Substitutions in an antibody Fv designed against the S1 domain of polyribonucleotide nucleotidyltransferase

Target, from Bdellovibrio bacteriovorus: GKTYKGRIVKIAEFGAFVEILPNTQGLLHISEISNERVRAVSDVLKEGEIIDVKVLEVDRSGRVKLSRK

Starting Fv: VH: EVTLKESGPALVKPTQTLTLTCTFSGFSPVTGHTVVGWIRQPPGKALEWLANISRKDDKQYNPSLKNRLTISKDTSKNQVVLTMTNMDPVDTATYYCARGEDRLLIVWGQGTMVTVSS VL: DIQMTQSPSSLSASVGDRVTITCLASEDLWDYLAWYQQKPGKAPKLLIYAADKLESGVPSRFSGSGSGTDYTLTISSLQPEDFATYYCQQELSYPLTFGGGTKVEIK

Predicted structure:
């Protein structure tokens, strides 16, 4: 449930890759952007934007799943 | 709990348009990510996703069947409708509707078999 | 489009056996992967979502594991009611895609 400031580094059809710490990127999946369905990631997020995200999970390899819900 | 039931013709001739209706009964919480989808399965073969529709009428279609599919909903009747044009014998399959969240299909109907032949 | 490859396409096992089924994706799924069970003449039933999360009401002998492009469904002690066809489905992006299925037969 911890909140981080993250910078959007790449937009994909299914979500955004967000840098939360140096050399640490997580995936903000389109289903996790809002409690209301988002039609397209680019409608609500852009590269370079700073957003508040929560860490949902960190896997064994350090890959991070994020949420803005 | 929600139950889904597919309805439509069991037999369709080549070139005709198939119309399938998914009717919901029972209770289930609706979220901003709730979707209803259609999936088909030819006899003895794998599942193939066809279309999804969201609560706010956002629609997604399998691009391999583009221009043949239309999905819509009638919330007053608790129904979602799929139409598929220009039916061919290769479209013979069991057609399922399912309710889910975003890209996950959670509760499926029992399916309805549609045979396409002369 | 994300292609999903399941292996094996079929297998035979005895009651009590440990069974594993593999699903390979053409791209990293970030654990956005579901497993379904389908018995003959019946609709698919959701077993596992998010790679390793058990759907409510599913027996604990079913488990999911894996990450990246490689995912596994395990049945720890096969029961007579588990003979069915199993499908993986990626839940990452449209179009939604399924694996080709794995038929589990009881010896």
């Amino acid at each position: 449930g911890k909140t981080y400031k993250g910078r959007i580094v790449k937009i994909a059809e299914f979500g955004a890759f967000v840098e939360i710490l140096p050399n640490t990127q997580g995936l903000l999946h389109i289903s996790e952007i809002s409690n209301e369905r988002v039609r397209a990631v680019s409608d609500v997020l852009k590269e370079g934007e700073i957003i508040d995200v929560k860490v949902l999970e960190v896997d064994r390899s350090g890959r991070v799943k994020l949420s803005r819900k | 709990e929600v139950t889904l039931k597919e309805s439509g013709p069991a037999l369709v001739k080549p070139t005709q348009t198939l119309t399938l209706t998914c009717t919901f009964s029972g209770f289930s919480p609706v979220t901003g990510h709730t979707v209803v989808g259609w999936i088909r399965q030819p006899p003895g073969k794998a599942l193939e996703w066809l279309a999804n529709i969201s609560r706010k009428d956002d629609k997604q279609y399998n691009p391999s069947l583009k221009n043949r599919l239309t999905i819509s909903k009638d919330t007053s009747k608790n129904q979602v409708v799929l139409t598929m044009t220009n039916m061919d014998p290769v479209d013979t399959a069991t057609y399922y509707c399912a309710r889910g969240e975003d890209r996950l299909l959670i509760v499926w109907g029992q399916g309805t078999m549609v045979t396409v032949s002369s | 489009d994300i292609q999903m490859t399941q292996s094996p396409s079929s297998l035979s096992a005895s009651v009590g056996d440990r069974v594993t089924i593999t699903c390979l994706a053409s791209e990293d799924l970030w654990d956005y992967l579901a497993w379904y069970q389908q018995k003959p003449g019946k609709a698919p039933k959701l077993l596992i979502y998010a790679a390793d999360k058990l759907e409510s009401g599913v027996p604990s002998r079913f488990s999911g594991s894996g990450s990246g492009t490689d995912y596994t469904l395990t049945i720890s002690s096969l029961q007579p009611e588990d003979f069915a066809t199993y499908y993986c489905q990626q839940e990452l992006s449209y179009p939604l895609t399924f694996g080709g299925g794995t038929k589990v037969e009881i010896k």

The site combines exposed hydrophobic residues with clusters of charge. In the starting design, the light chain covers target F14, F17, L27 and H29, along with nearby E57, R63 and K65. The heavy chain meets target E13, the helical residue S31 and the loop from S34 to R39. Binder residues are labelled heavy or light and numbered sequentially along each chain. All structures and outcomes are computed predictions, not measurements.

Trial 1 changes R to N at heavy position 55 and R to K at heavy position 103. The arginines form salt bridges with target E36 and E13, respectively. The result is a large predicted loss against the starting design. The variant cannot be placed reliably, but asparagine gives up a charge, and lysine may not reproduce arginine's reach.

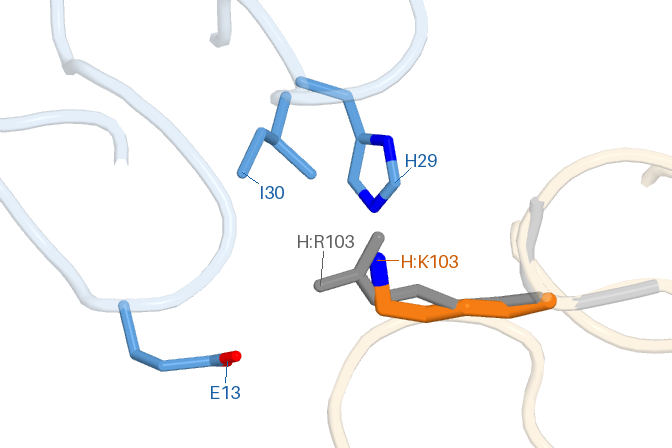
R to K at heavy position 103, overlaid on the earlier pose, with the old side chain gray, the new one orange and target E13, H29 and I30 blue. Here and below, any dashes link polar atoms that lie close in one sampled model; the discussion ignores those that don't recur across predictions.

Trial 2 changes S to N at heavy position 54 and D to F at heavy position 102, where the original residues rest against target R37 and S31, respectively. A large predicted loss follows. No dependable pose emerges, though either larger side chain could crowd this polar surface.

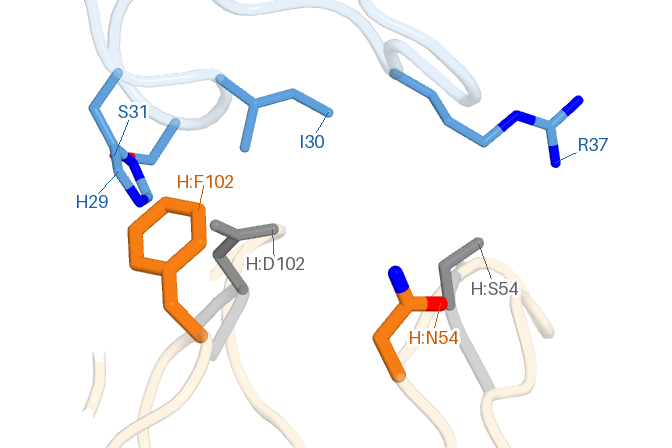
S to N at heavy position 54 and D to F at heavy position 102, with target S31 and R37.

Trial 3 changes W to V at light position 30 and D to K at light position 31. The tryptophan lies across target F17, G26, L27 and R63, while the aspartate sits near the like charge of target E57. Together they bring a large predicted loss. The new contacts are uncertain, but losing the broad ring plausibly outweighs any relief of repulsion.

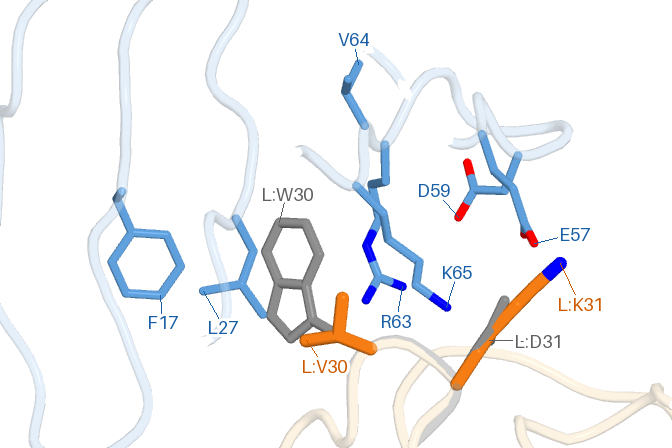
W to V at light position 30 and D to K at light position 31, overlaid on the earlier pose, with target F17, L27, E57 and R63.

Trial 4 changes H to G at heavy position 33 and R to F at heavy position 103. The histidine hydrogen-bonds to the target backbone at S31 and S34 and touches N35, and the arginine pairs with target E13. The outcome is a predicted loss. The binding geometry is unresolved, although neither replacement can make its predecessor's polar side-chain contacts.

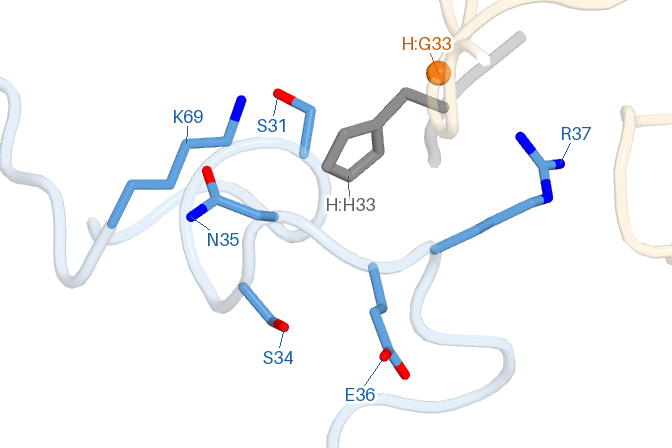
H to G at heavy position 33, with target S31, S34 and N35.

Trial 5 changes G to L at heavy position 32 and D to K at light position 28. The glycine shares a backbone hydrogen bond with target R37, and the aspartate pairs with target R63. The predicted loss is large, and the starting design remains the best design so far. Without a trustworthy pose, crowding by leucine and repulsion between lysine and target R63 are only possible explanations.

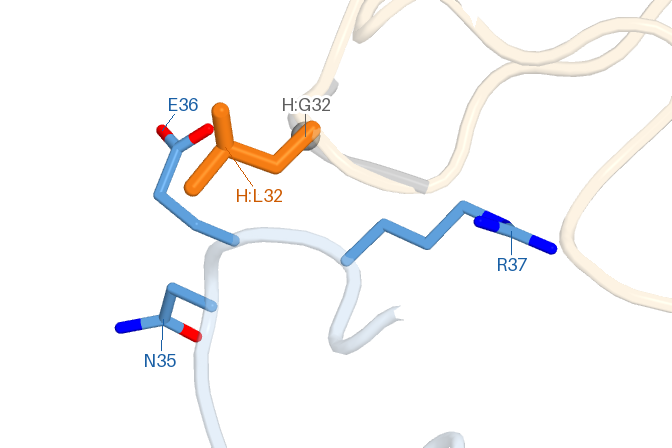
G to L at heavy position 32, overlaid on the earlier pose, with target N35, E36 and R37.

Trial 6 changes D to Q at heavy position 102, which rests against target S31. This substitution gives a predicted loss. Glutamine keeps that contact, but heavy G32 loses its hydrogen bond to target R37 and heavy H33 no longer touches target N35. The short, acidic side chain may help seat the heavy chain against this loop.

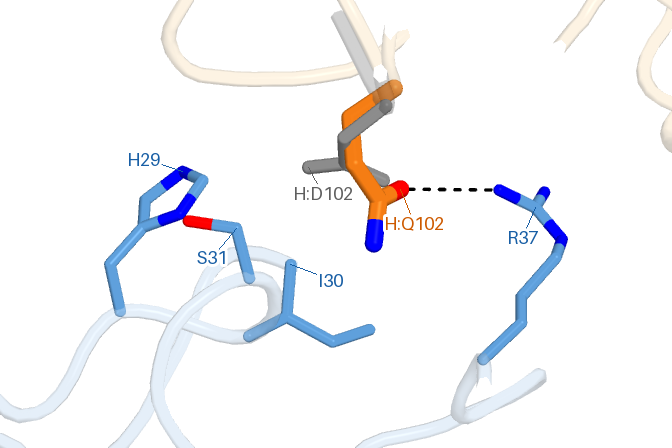
D to Q at heavy position 102, with target S31 and R37.

Trial 7 changes H to K at heavy position 33 and Q to D at heavy position 60. The histidine bonds to the target backbone at S31 and S34, while the glutamine only grazes target R37. Predicted binding is essentially unchanged, and the pair is not kept. Lysine preserves the hydrogen bonds but loses the packing against target S31, and aspartate forms a salt bridge with target R37. The two effects may cancel.

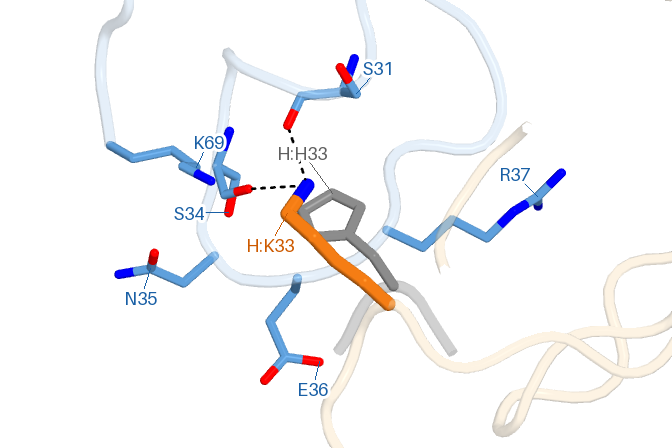
H to K at heavy position 33, with target S31, S34 and N35.

Trial 8 changes D to S at light position 31 and A to D at light position 51. The original aspartate lies near target E57, and the alanine has no consistent partner. The pair yields a predicted gain and becomes the best design so far. Serine brushes target D59 and K65, while light D51 forms a salt bridge with target R60, which also gains a hydrogen bond from the light G66 backbone. Moving negative charge from an acidic neighbor to a basic one probably helps, though neither substitution is tested alone.

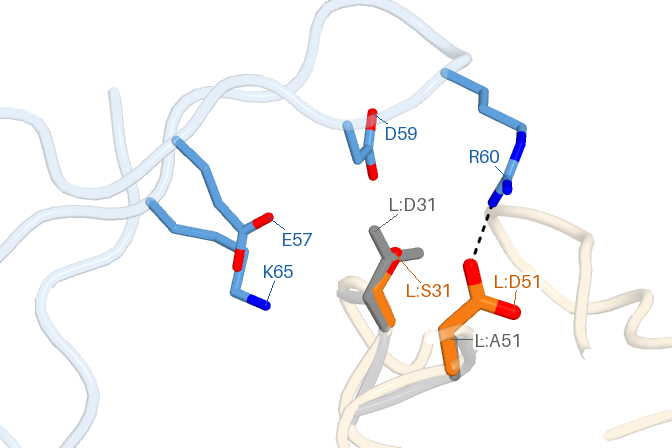
D to S at light position 31 and A to D at light position 51, with target E57, D59, R60 and K65.

Trial 9 changes only Q to D at heavy position 60, at the fringe of target R37. A predicted gain results, and the substitution is carried forward. The new salt bridge with target R37 is the likely reason. This suggests that heavy K33 offset a benefit in trial 7, although the light chains also differ.

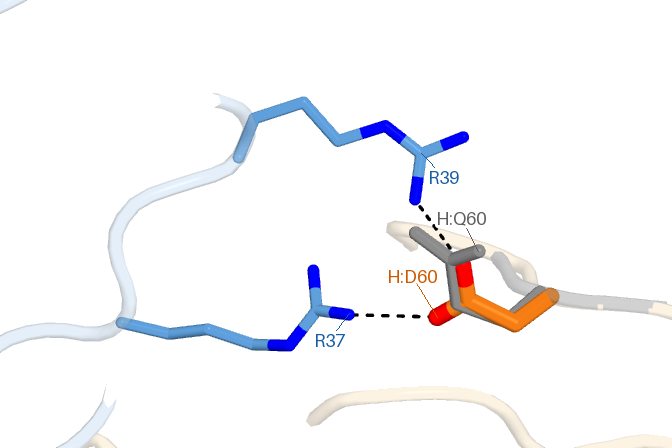
Q to D at heavy position 60, with target R37 and R39.

Trial 10 changes R to F at heavy position 103 and S to F at light position 93. The arginine pairs with target E13, and the serine touches target F14. The combination produces a predicted gain, and both substitutions are kept. Heavy F103 lies against target H29 and I30, light F93 covers target E13, F14 and I30, and light W30 loses contact with target G26 but gains a backbone hydrogen bond to K65. Burying this largely nonpolar patch seems to be worth more than the salt bridge. Heavy F103 also appears in trial 4, so that loss may stem from heavy G33 or the different background.

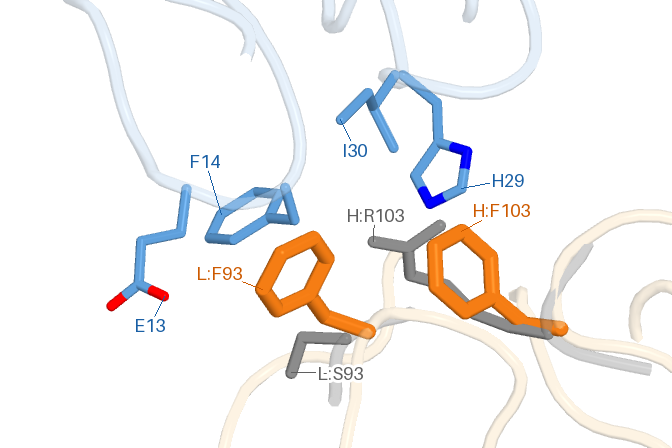
R to F at heavy position 103 and S to F at light position 93, with target E13, F14, H29 and I30.

Trial 11 changes Y to W at light position 32, where tyrosine lies against target H29 and K65. Relative to the trial 10 design, this is a predicted loss. Tryptophan keeps both contacts and reaches target E32, but the bond from light W30 to target K65 disappears. The larger ring may disturb the fit of its own loop.

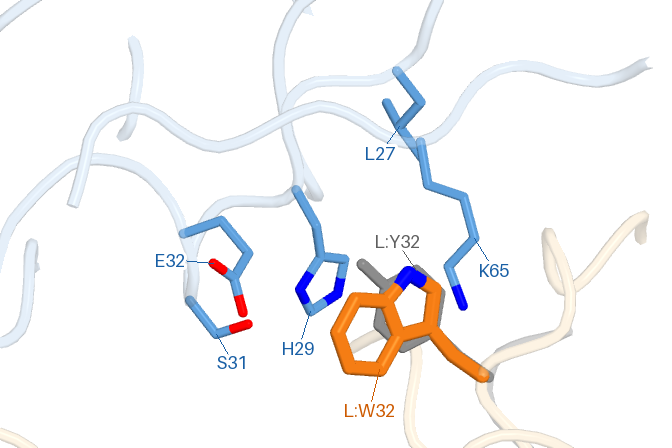
Y to W at light position 32, with target H29, E32 and K65.

Trial 12 changes W to Q at light position 30 and D to E at light position 52. The tryptophan covers target F17, L27 and R63, and the aspartate forms a salt bridge with target R60. The variant shows a large predicted loss. Glutamine merely skims target Q25, glutamate finds no stable partner, and light Y32 loses contact with target K65. Lost aromatic packing probably contributes, and keeping the charge at light position 52 does not preserve its salt bridge here.

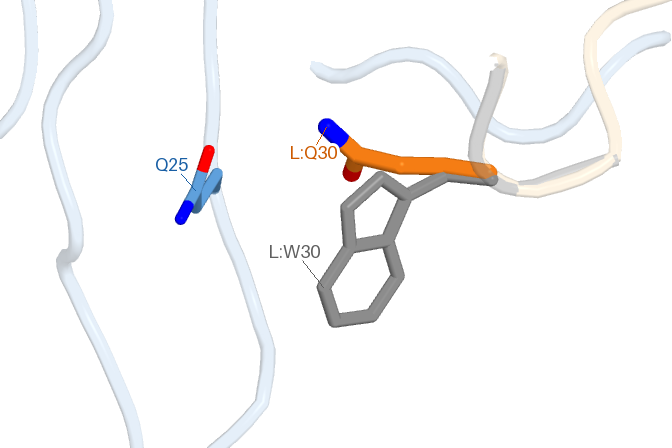
W to Q at light position 30, with the old binder overlaid on the new pose near target Q25.

Trial 13 changes W to N at light position 30, removing only the ring that covers target F17, L27 and R63. A predicted loss results. Asparagine touches target L27 and hydrogen-bonds to R63, but the contacts with F17 and K65 are gone. As with valine and glutamine, the smaller side chain appears unable to replace the broad aromatic surface.

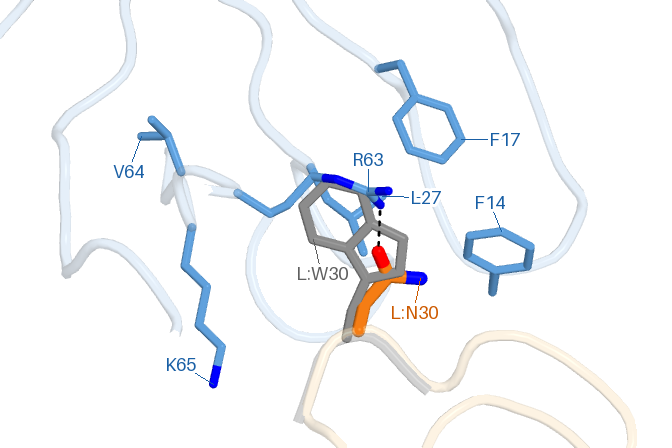
W to N at light position 30, with target F17, L27, R63 and K65.

Trial 14 changes G to A at heavy position 32 and F to S at light position 93. The glycine now only grazes target N35 and R37, while the phenylalanine covers target E13, F14 and I30. The pair registers a predicted loss. Alanine reaches target E36, but serine scarcely meets F14, and light W30 loses its bond to target K65. Uncovering the hydrophobic patch is a likely cause, though alanine may contribute.

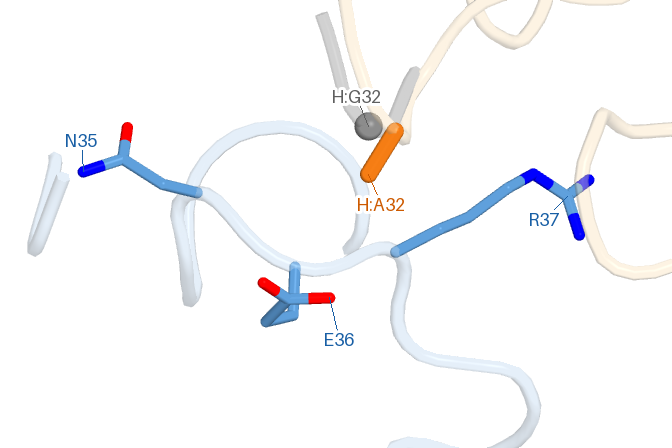
G to A at heavy position 32, with target N35, E36 and R37.

Trial 15 changes F to P at heavy position 103 and F to S at light position 93, whose rings together cover target E13, F14, H29 and I30. This brings a large predicted loss. Proline makes no lasting contact, and serine retains only target F14. Heavy D102 shifts from target S31 to R37, and the links from heavy D60 to target R39 and light W30 to target K65 break. Removing both rings probably exposes the patch, and proline may also reshape its loop.

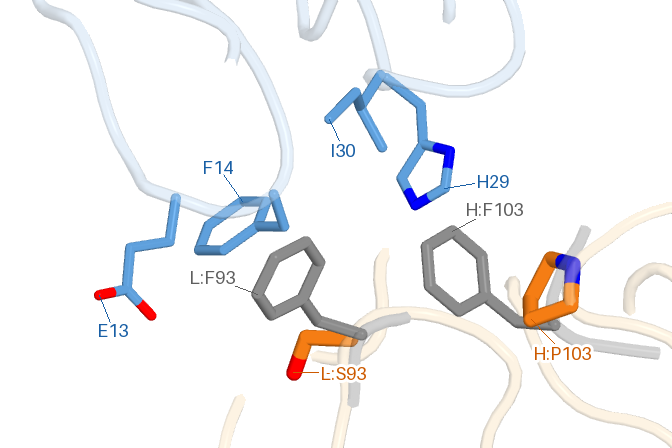
F to P at heavy position 103 and F to S at light position 93, with target E13, F14, H29 and I30.

The best design overall comes from trial 10 and represents a large predicted gain over the start. It carries heavy D60 and F103 with light S31, D51 and F93.

Final Fv: VH: EVTLKESGPALVKPTQTLTLTCTFSGFSPVTGHTVVGWIRQPPGKALEWLANISRKDDKDYNPSLKNRLTISKDTSKNQVVLTMTNMDPVDTATYYCARGEDFLLIVWGQGTMVTVSS VL: DIQMTQSPSSLSASVGDRVTITCLASEDLWSYLAWYQQKPGKAPKLLIYADDKLESGVPSRFSGSGSGTDYTLTISSLQPEDFATYYCQQELFYPLTFGGGTKVEIK

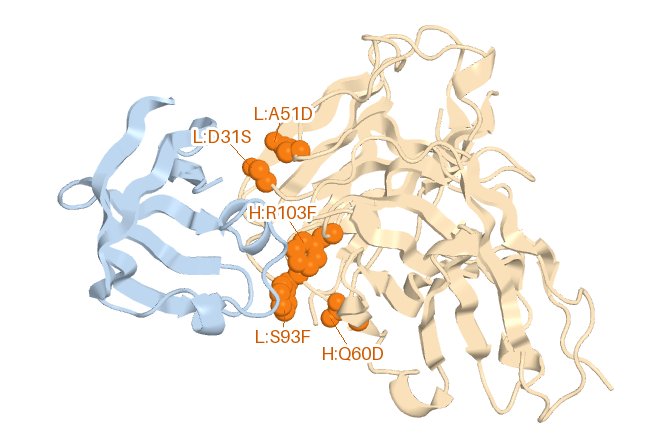
The final complex, with the target pale blue, the binder pale orange and the side chains that differ from the start as orange spheres.

The predictions favor aromatic cover for the target's hydrophobic surface: light W30 over target F17 and L27, light Y32 against target H29 and K65, and heavy F103 with light F93 around target F14, H29 and I30. Around these rings, they favor aspartates facing the target's arginines, with heavy D58 and D60 at R37 and R39, light D51 and D52 at R60, and light D28 at R63. Heavy K56 and light K53 complement target E36 and E57, heavy H33 bonds to the target backbone, and a small neutral residue appears to suit light position 31. The predictions disfavor shrinking light W30, enlarging light Y32 and replacing heavy D102 with a larger neutral residue. Less directly, because the evidence comes from paired substitutions, they also argue against removing the two phenylalanines, giving up heavy R55 or placing positive charge beside target R63.